Researcher: The target is the HicB-like antitoxin of toxin-antitoxin system domain-containing protein from Lactobacillaceae: MSKTKIVVYPAVFIQDIETQTFTIIFPDIPSAISQADTLGDALVNAEEVLGLMLYDEAALPTPSSAEKVQQAYPHDRVQLVAVDLIKAAKTVTKPLVKKNTTIPADLAREASERGINFSAVLTQALKRELEKA

The starting nanobody, numbered sequentially along its chain, is: QVQLQESGGGLVQPGGSLRLSCAASGFEFSNYVMSWVRQAPGEGREWVSYIISSVDFEYYARSVKGRFTIARDNVKNTLYLLMDSLKSDDTAVYYCARADLRGGIAEFGGHWGQGTQVTVSS

Modeller: All structures and binding effects here come from computation rather than measurement.

Researcher: Does S54K with F57Y, both in CDR2, make a stronger binder, a weaker binder or no change?

Modeller: A far weaker binder is predicted, so the parent stays. Binder Ser54 only grazes target Asp16, Thr23 and Gln35, while binder Phe57 rests against target Ile14, Ile25 and Tyr73. A hydroxyl may suit that greasy patch poorly, but the mutant cannot be placed reliably, and neither mutation can be blamed alone.

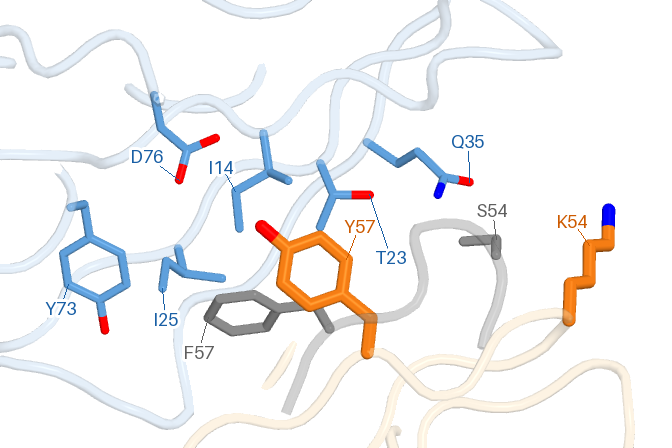
S54K and F57Y overlaid on the parent's pose near target Ile14, Thr23, Ile25 and Tyr73, with old side chains gray, new ones orange and target residues blue. Only one of the repeated predictions is pictured each time, with dashes for its possible hydrogen bonds; the text counts only contacts that most of the models share.

Researcher: Characterise the effect of V55I in CDR2 with A106L in CDR3.

Modeller: Neutral: predicted binding is about the same, and neither is kept. Binder Ile55, like valine, touches target Ile14, Asp16 and Thr23. Binder Leu106 retains alanine's backbone hydrogen bond and packing with target Ile33, which binder Leu101 stops touching. The added bulk finds no new partners.

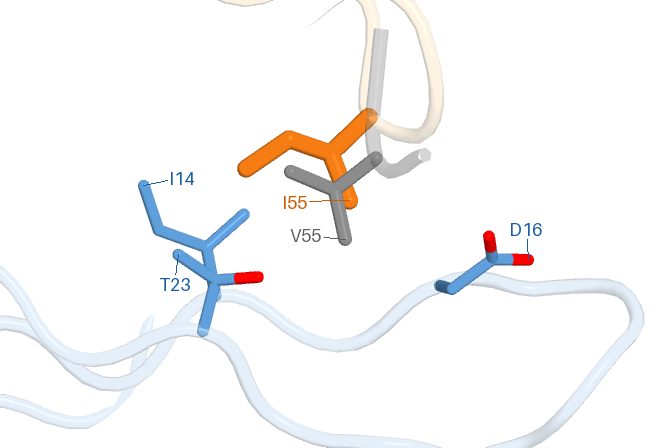
V55I beside target Ile14, Asp16 and Thr23.

Researcher: Is complex formation favoured or disfavoured by Y50N in CDR2?

Modeller: Strongly disfavoured in the prediction, so tyrosine stays. Binder Tyr50 lies against target Ile25, Pro30 and Ile33, whereas the mutant has no dependable bound arrangement. Asparagine is probably too small and polar to cover that hydrophobic surface.

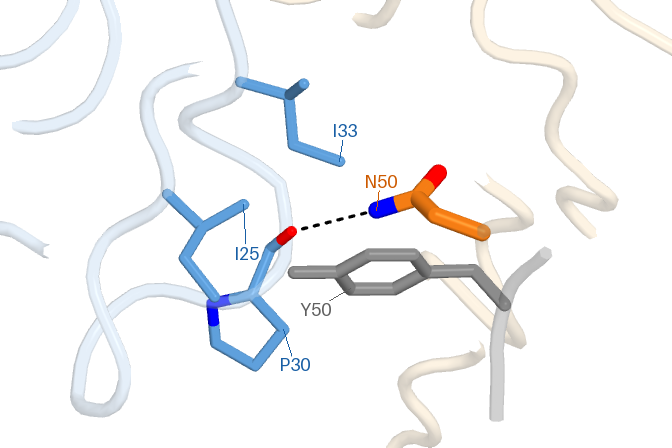
Y50N beside target Ile25, Pro30 and Ile33.

Researcher: How does I105Y in CDR3 affect the thermodynamic favourability of binding?

Modeller: It is predicted to go down, so isoleucine stays. Binder Ile105 sits against a target helix at Asn45, Glu48 and Val49. The mutant's placement is uncertain, but a long aromatic side chain may fit there less well than a compact, branched one.

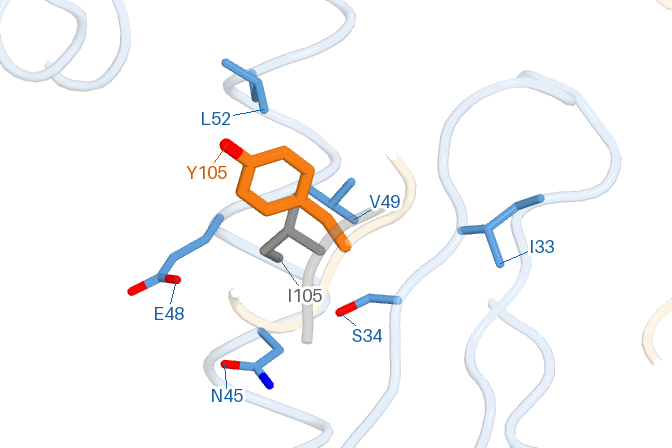
I105Y near target Asn45, Glu48, Val49 and Leu52.

Researcher: Sort L101F, in CDR3, into stronger, weaker or unchanged binding.

Modeller: Stronger, by prediction, and this mutant becomes the parent. Binder Leu101 touches target strand residues Ile33 and Ser34, and phenylalanine extends that contact to Gln35. The broad ring presumably covers the strand better, although binder Phe108 loses touch with target Ser31.

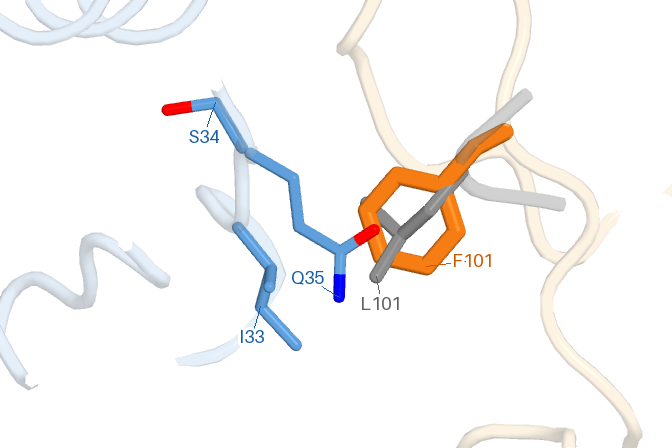
L101F beside target Ile33, Ser34 and Gln35.

Researcher: What effect does E107L, in CDR3, have on binding?

Modeller: Very unfavourable: predicted binding suffers greatly, and the parent stands. Binder Glu107 has no consistent target partner, and the mutant cannot be positioned with confidence, so the contacts leave this loss unexplained.

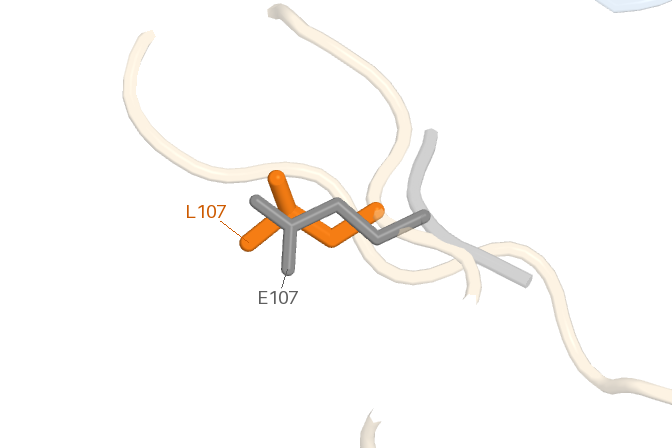
E107L, with no target residue close enough to draw.

Researcher: Does V55I alone favour or disfavour the complex?

Modeller: Neither; predicted formation is essentially unaffected, so the parent stays. Here binder Val55 touches target Ile14 and Asp16. Isoleucine also reaches target Thr23, but binder Tyr50 loses target Ile25, and the two changes may offset each other.

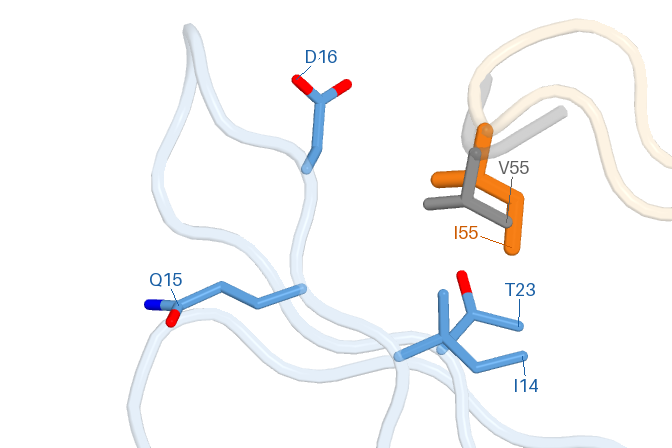
V55I near target Ile14, Gln15, Asp16 and Thr23.

Researcher: What happens to the favourability of binding with Y59P in CDR2?

Modeller: It falls steeply in the prediction, and proline is rejected. Binder Tyr59 hydrogen-bonds to the backbone of target Pro27 and leans on both Pro27 and Pro30. No reliable complex emerges for the mutant. Proline lacks the aromatic ring and hydroxyl, and may also distort the binder's backbone.

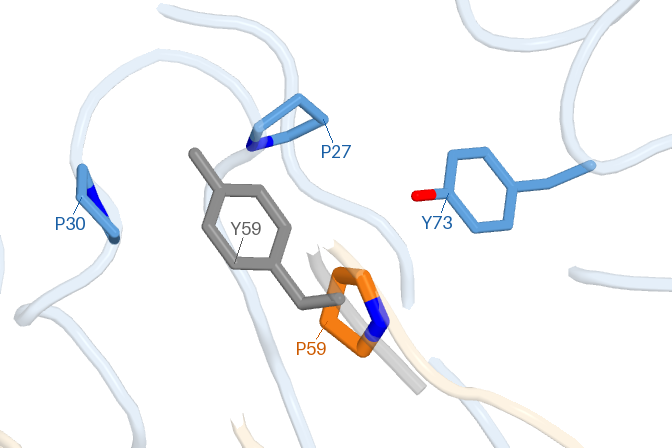
Y59P overlaid on the parent's pose near target Pro27, Pro30 and Tyr73.

Researcher: Is the CDR1 mutant F29L a stronger binder, a weaker one or no different?

Modeller: It is predicted to be stronger and becomes the parent, retaining L101F. Neither phenylalanine nor leucine makes lasting contact with the target here, so contacts do not explain the gain. An indirect effect on loop shape is possible.

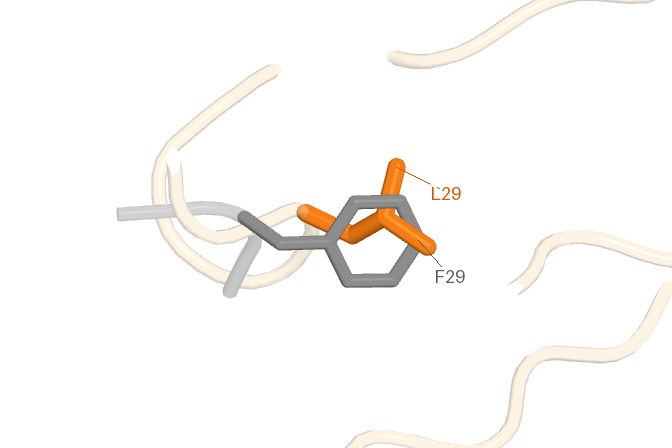
F29L, with no target residue near enough to show.

Researcher: How would you characterise G104T in CDR3?

Modeller: Unfavourable: modelled binding suffers, so glycine stays. Binder Gly104 forms a backbone-to-backbone hydrogen bond with target Gln35. Threonine preserves it, adds a backbone hydrogen bond to target Ser34, and touches target Gln35 and Asn45. Binder Ile105 gains target Leu52, while binder Phe101 loses target Ile33. The new contacts may come at the cost of straining a loop that suits flexible glycine.

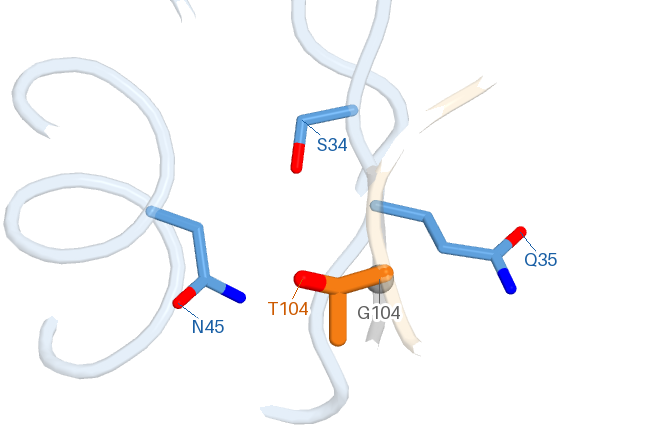
G104T beside target Ser34, Gln35 and Asn45.

Researcher: Is complex formation favoured or disfavoured by A106L alone?

Modeller: Heavily disfavoured, as computed, so alanine stays. Both residues make the backbone hydrogen bond and packing contact with target Ile33, which leaves the drop unexplained. This mutation is tolerated alongside V55I in the starting design, so its cost seems to depend on the surrounding sequence.

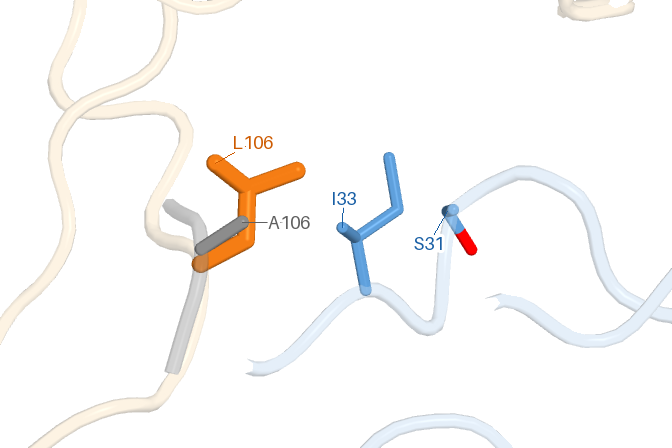
A106L beside target Ser31 and Ile33.

Researcher: How is the thermodynamic favourability of binding affected by F57H?

Modeller: It is expected to go down, and phenylalanine stays. Of binder Phe57's target partners, Ile14, Ile25 and Tyr73, histidine keeps only Ile14, while adding a hydrogen bond to target Asp76. That polar bond apparently cannot repay the lost hydrophobic packing.

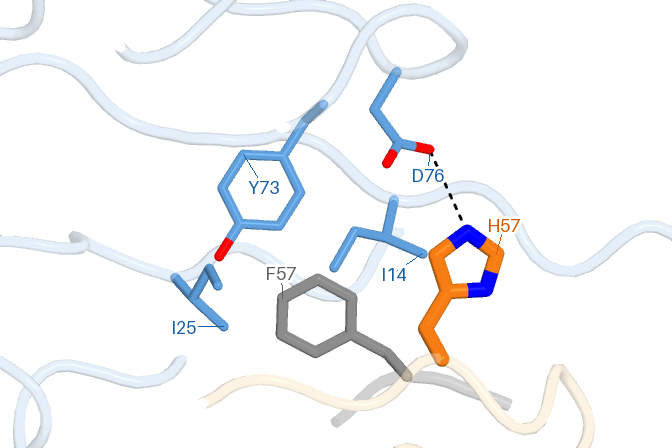
F57H near target Ile14, Ile25, Tyr73 and Asp76.

Researcher: Where does V55I with E107L belong: stronger, weaker or no change?

Modeller: Stronger in the prediction, and both enter the parent. Binder Ile55 adds target Thr23 to valine's partners, Ile14 and Asp16. Binder Leu107 just brushes target Leu52, where glutamate has no steady partner. Meanwhile binder Ile52 loses target Thr23, and binder Phe101 loses target Ile33. Neither mutation helps singly in the parent lacking F29L, so the gain may depend on their pairing, on binder Leu29, or on both.

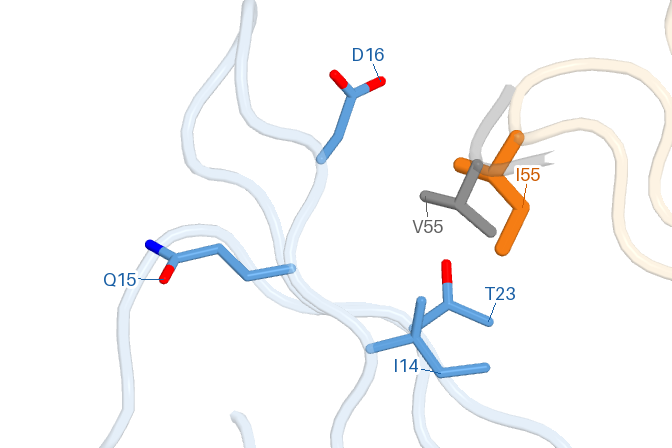
V55I, from the pairing with E107L, near target Ile14, Asp16 and Thr23.

Researcher: Characterise the effect of I55H together with G104T.

Modeller: Very unfavourable: predicted binding drops sharply, and neither is kept. Binder His55 touches and hydrogen-bonds to target Asp16 but gives up isoleucine's contacts with target Ile14 and Thr23. Binder Thr104 keeps the backbone bond to target Gln35, adds one to Ser34 and touches Asn45. Elsewhere, binder Tyr59 gains target Ile25, while binder Ile105 and Phe108 lose target Asn45 and Ser31, respectively. Lost packing and loop strain could both contribute.

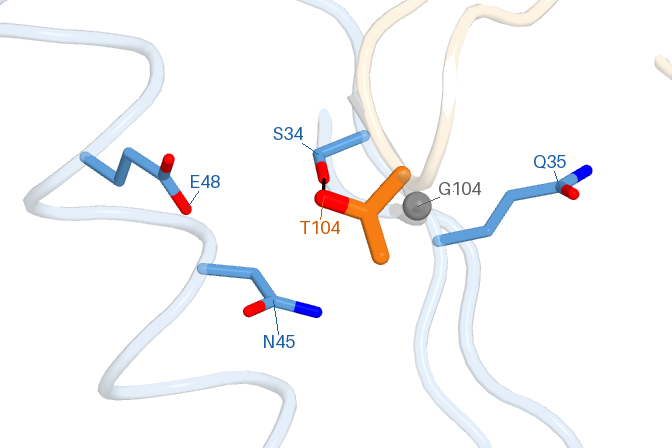
G104T near target Ser34, Gln35, Asn45 and Glu48.

Researcher: Does A99G, in CDR3, favour or disfavour complex formation?

Modeller: Neither; predicted formation is about the same, so the parent stays. Neither alanine nor glycine engages the target steadily. Binder Phe101 regains target Ile33, without evident benefit.

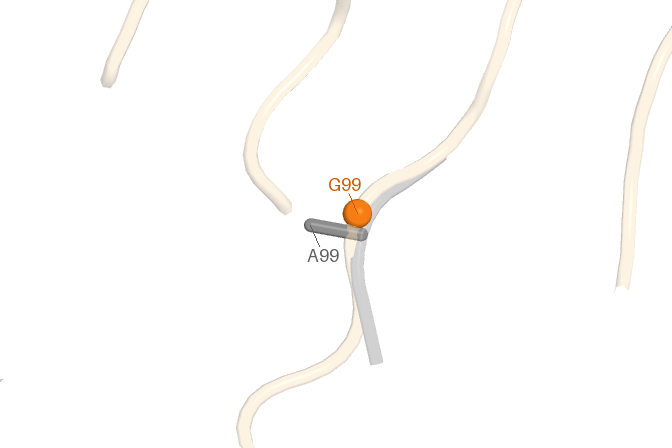
A99G, with no target residue close enough to appear.

Researcher: Which design is best overall?

Modeller: The one carrying F29L, V55I, L101F and E107L. It is predicted to bind far better than the start, with moderate confidence in its interface: QVQLQESGGGLVQPGGSLRLSCAASGFELSNYVMSWVRQAPGEGREWVSYIISSIDFEYYARSVKGRFTIARDNVKNTLYLLMDSLKSDDTAVYYCARADFRGGIALFGGHWGQGTQVTVSS

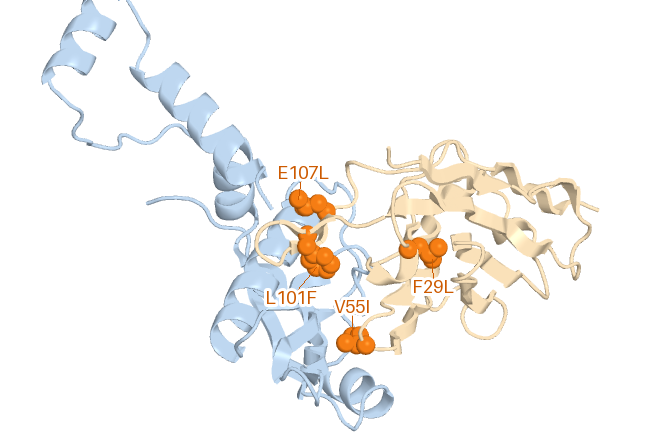
The whole final complex, with the target pale blue, the binder pale orange and side chains that differ from the start as orange spheres.

Researcher: What does this target want from a binder?

Modeller: The predictions favour hydrophobic and aromatic side chains in CDR2. Binder Tyr50 covers target Ile25, Pro30 and Ile33; binder Ile55 meets target Ile14, Asp16 and Thr23; binder Phe57 covers target Ile14, Ile25 and Tyr73; and binder Tyr59 hydrogen-bonds to target Pro27. From the binder's framework, Trp47 rests on target Pro30 and Ser31, and Arg62 forms a salt bridge with target Asp28, though neither is varied here.

In CDR3, they favour small residues, Gly104 and Ala106, whose backbones pair with target Gln35 and Ile33. Around them, the binder's aromatic Phe101 and Phe108 cover that strand and the adjoining loop, and its branched Ile105 meets the target helix. Binder Leu29 is favoured without direct contact, and Leu107 only in company with Leu29 and Ile55.

The predictions argue against trading CDR2 packing for polar groups, placing proline at binder position 59, or adding bulk at positions 104 to 106, even when it brings extra contacts.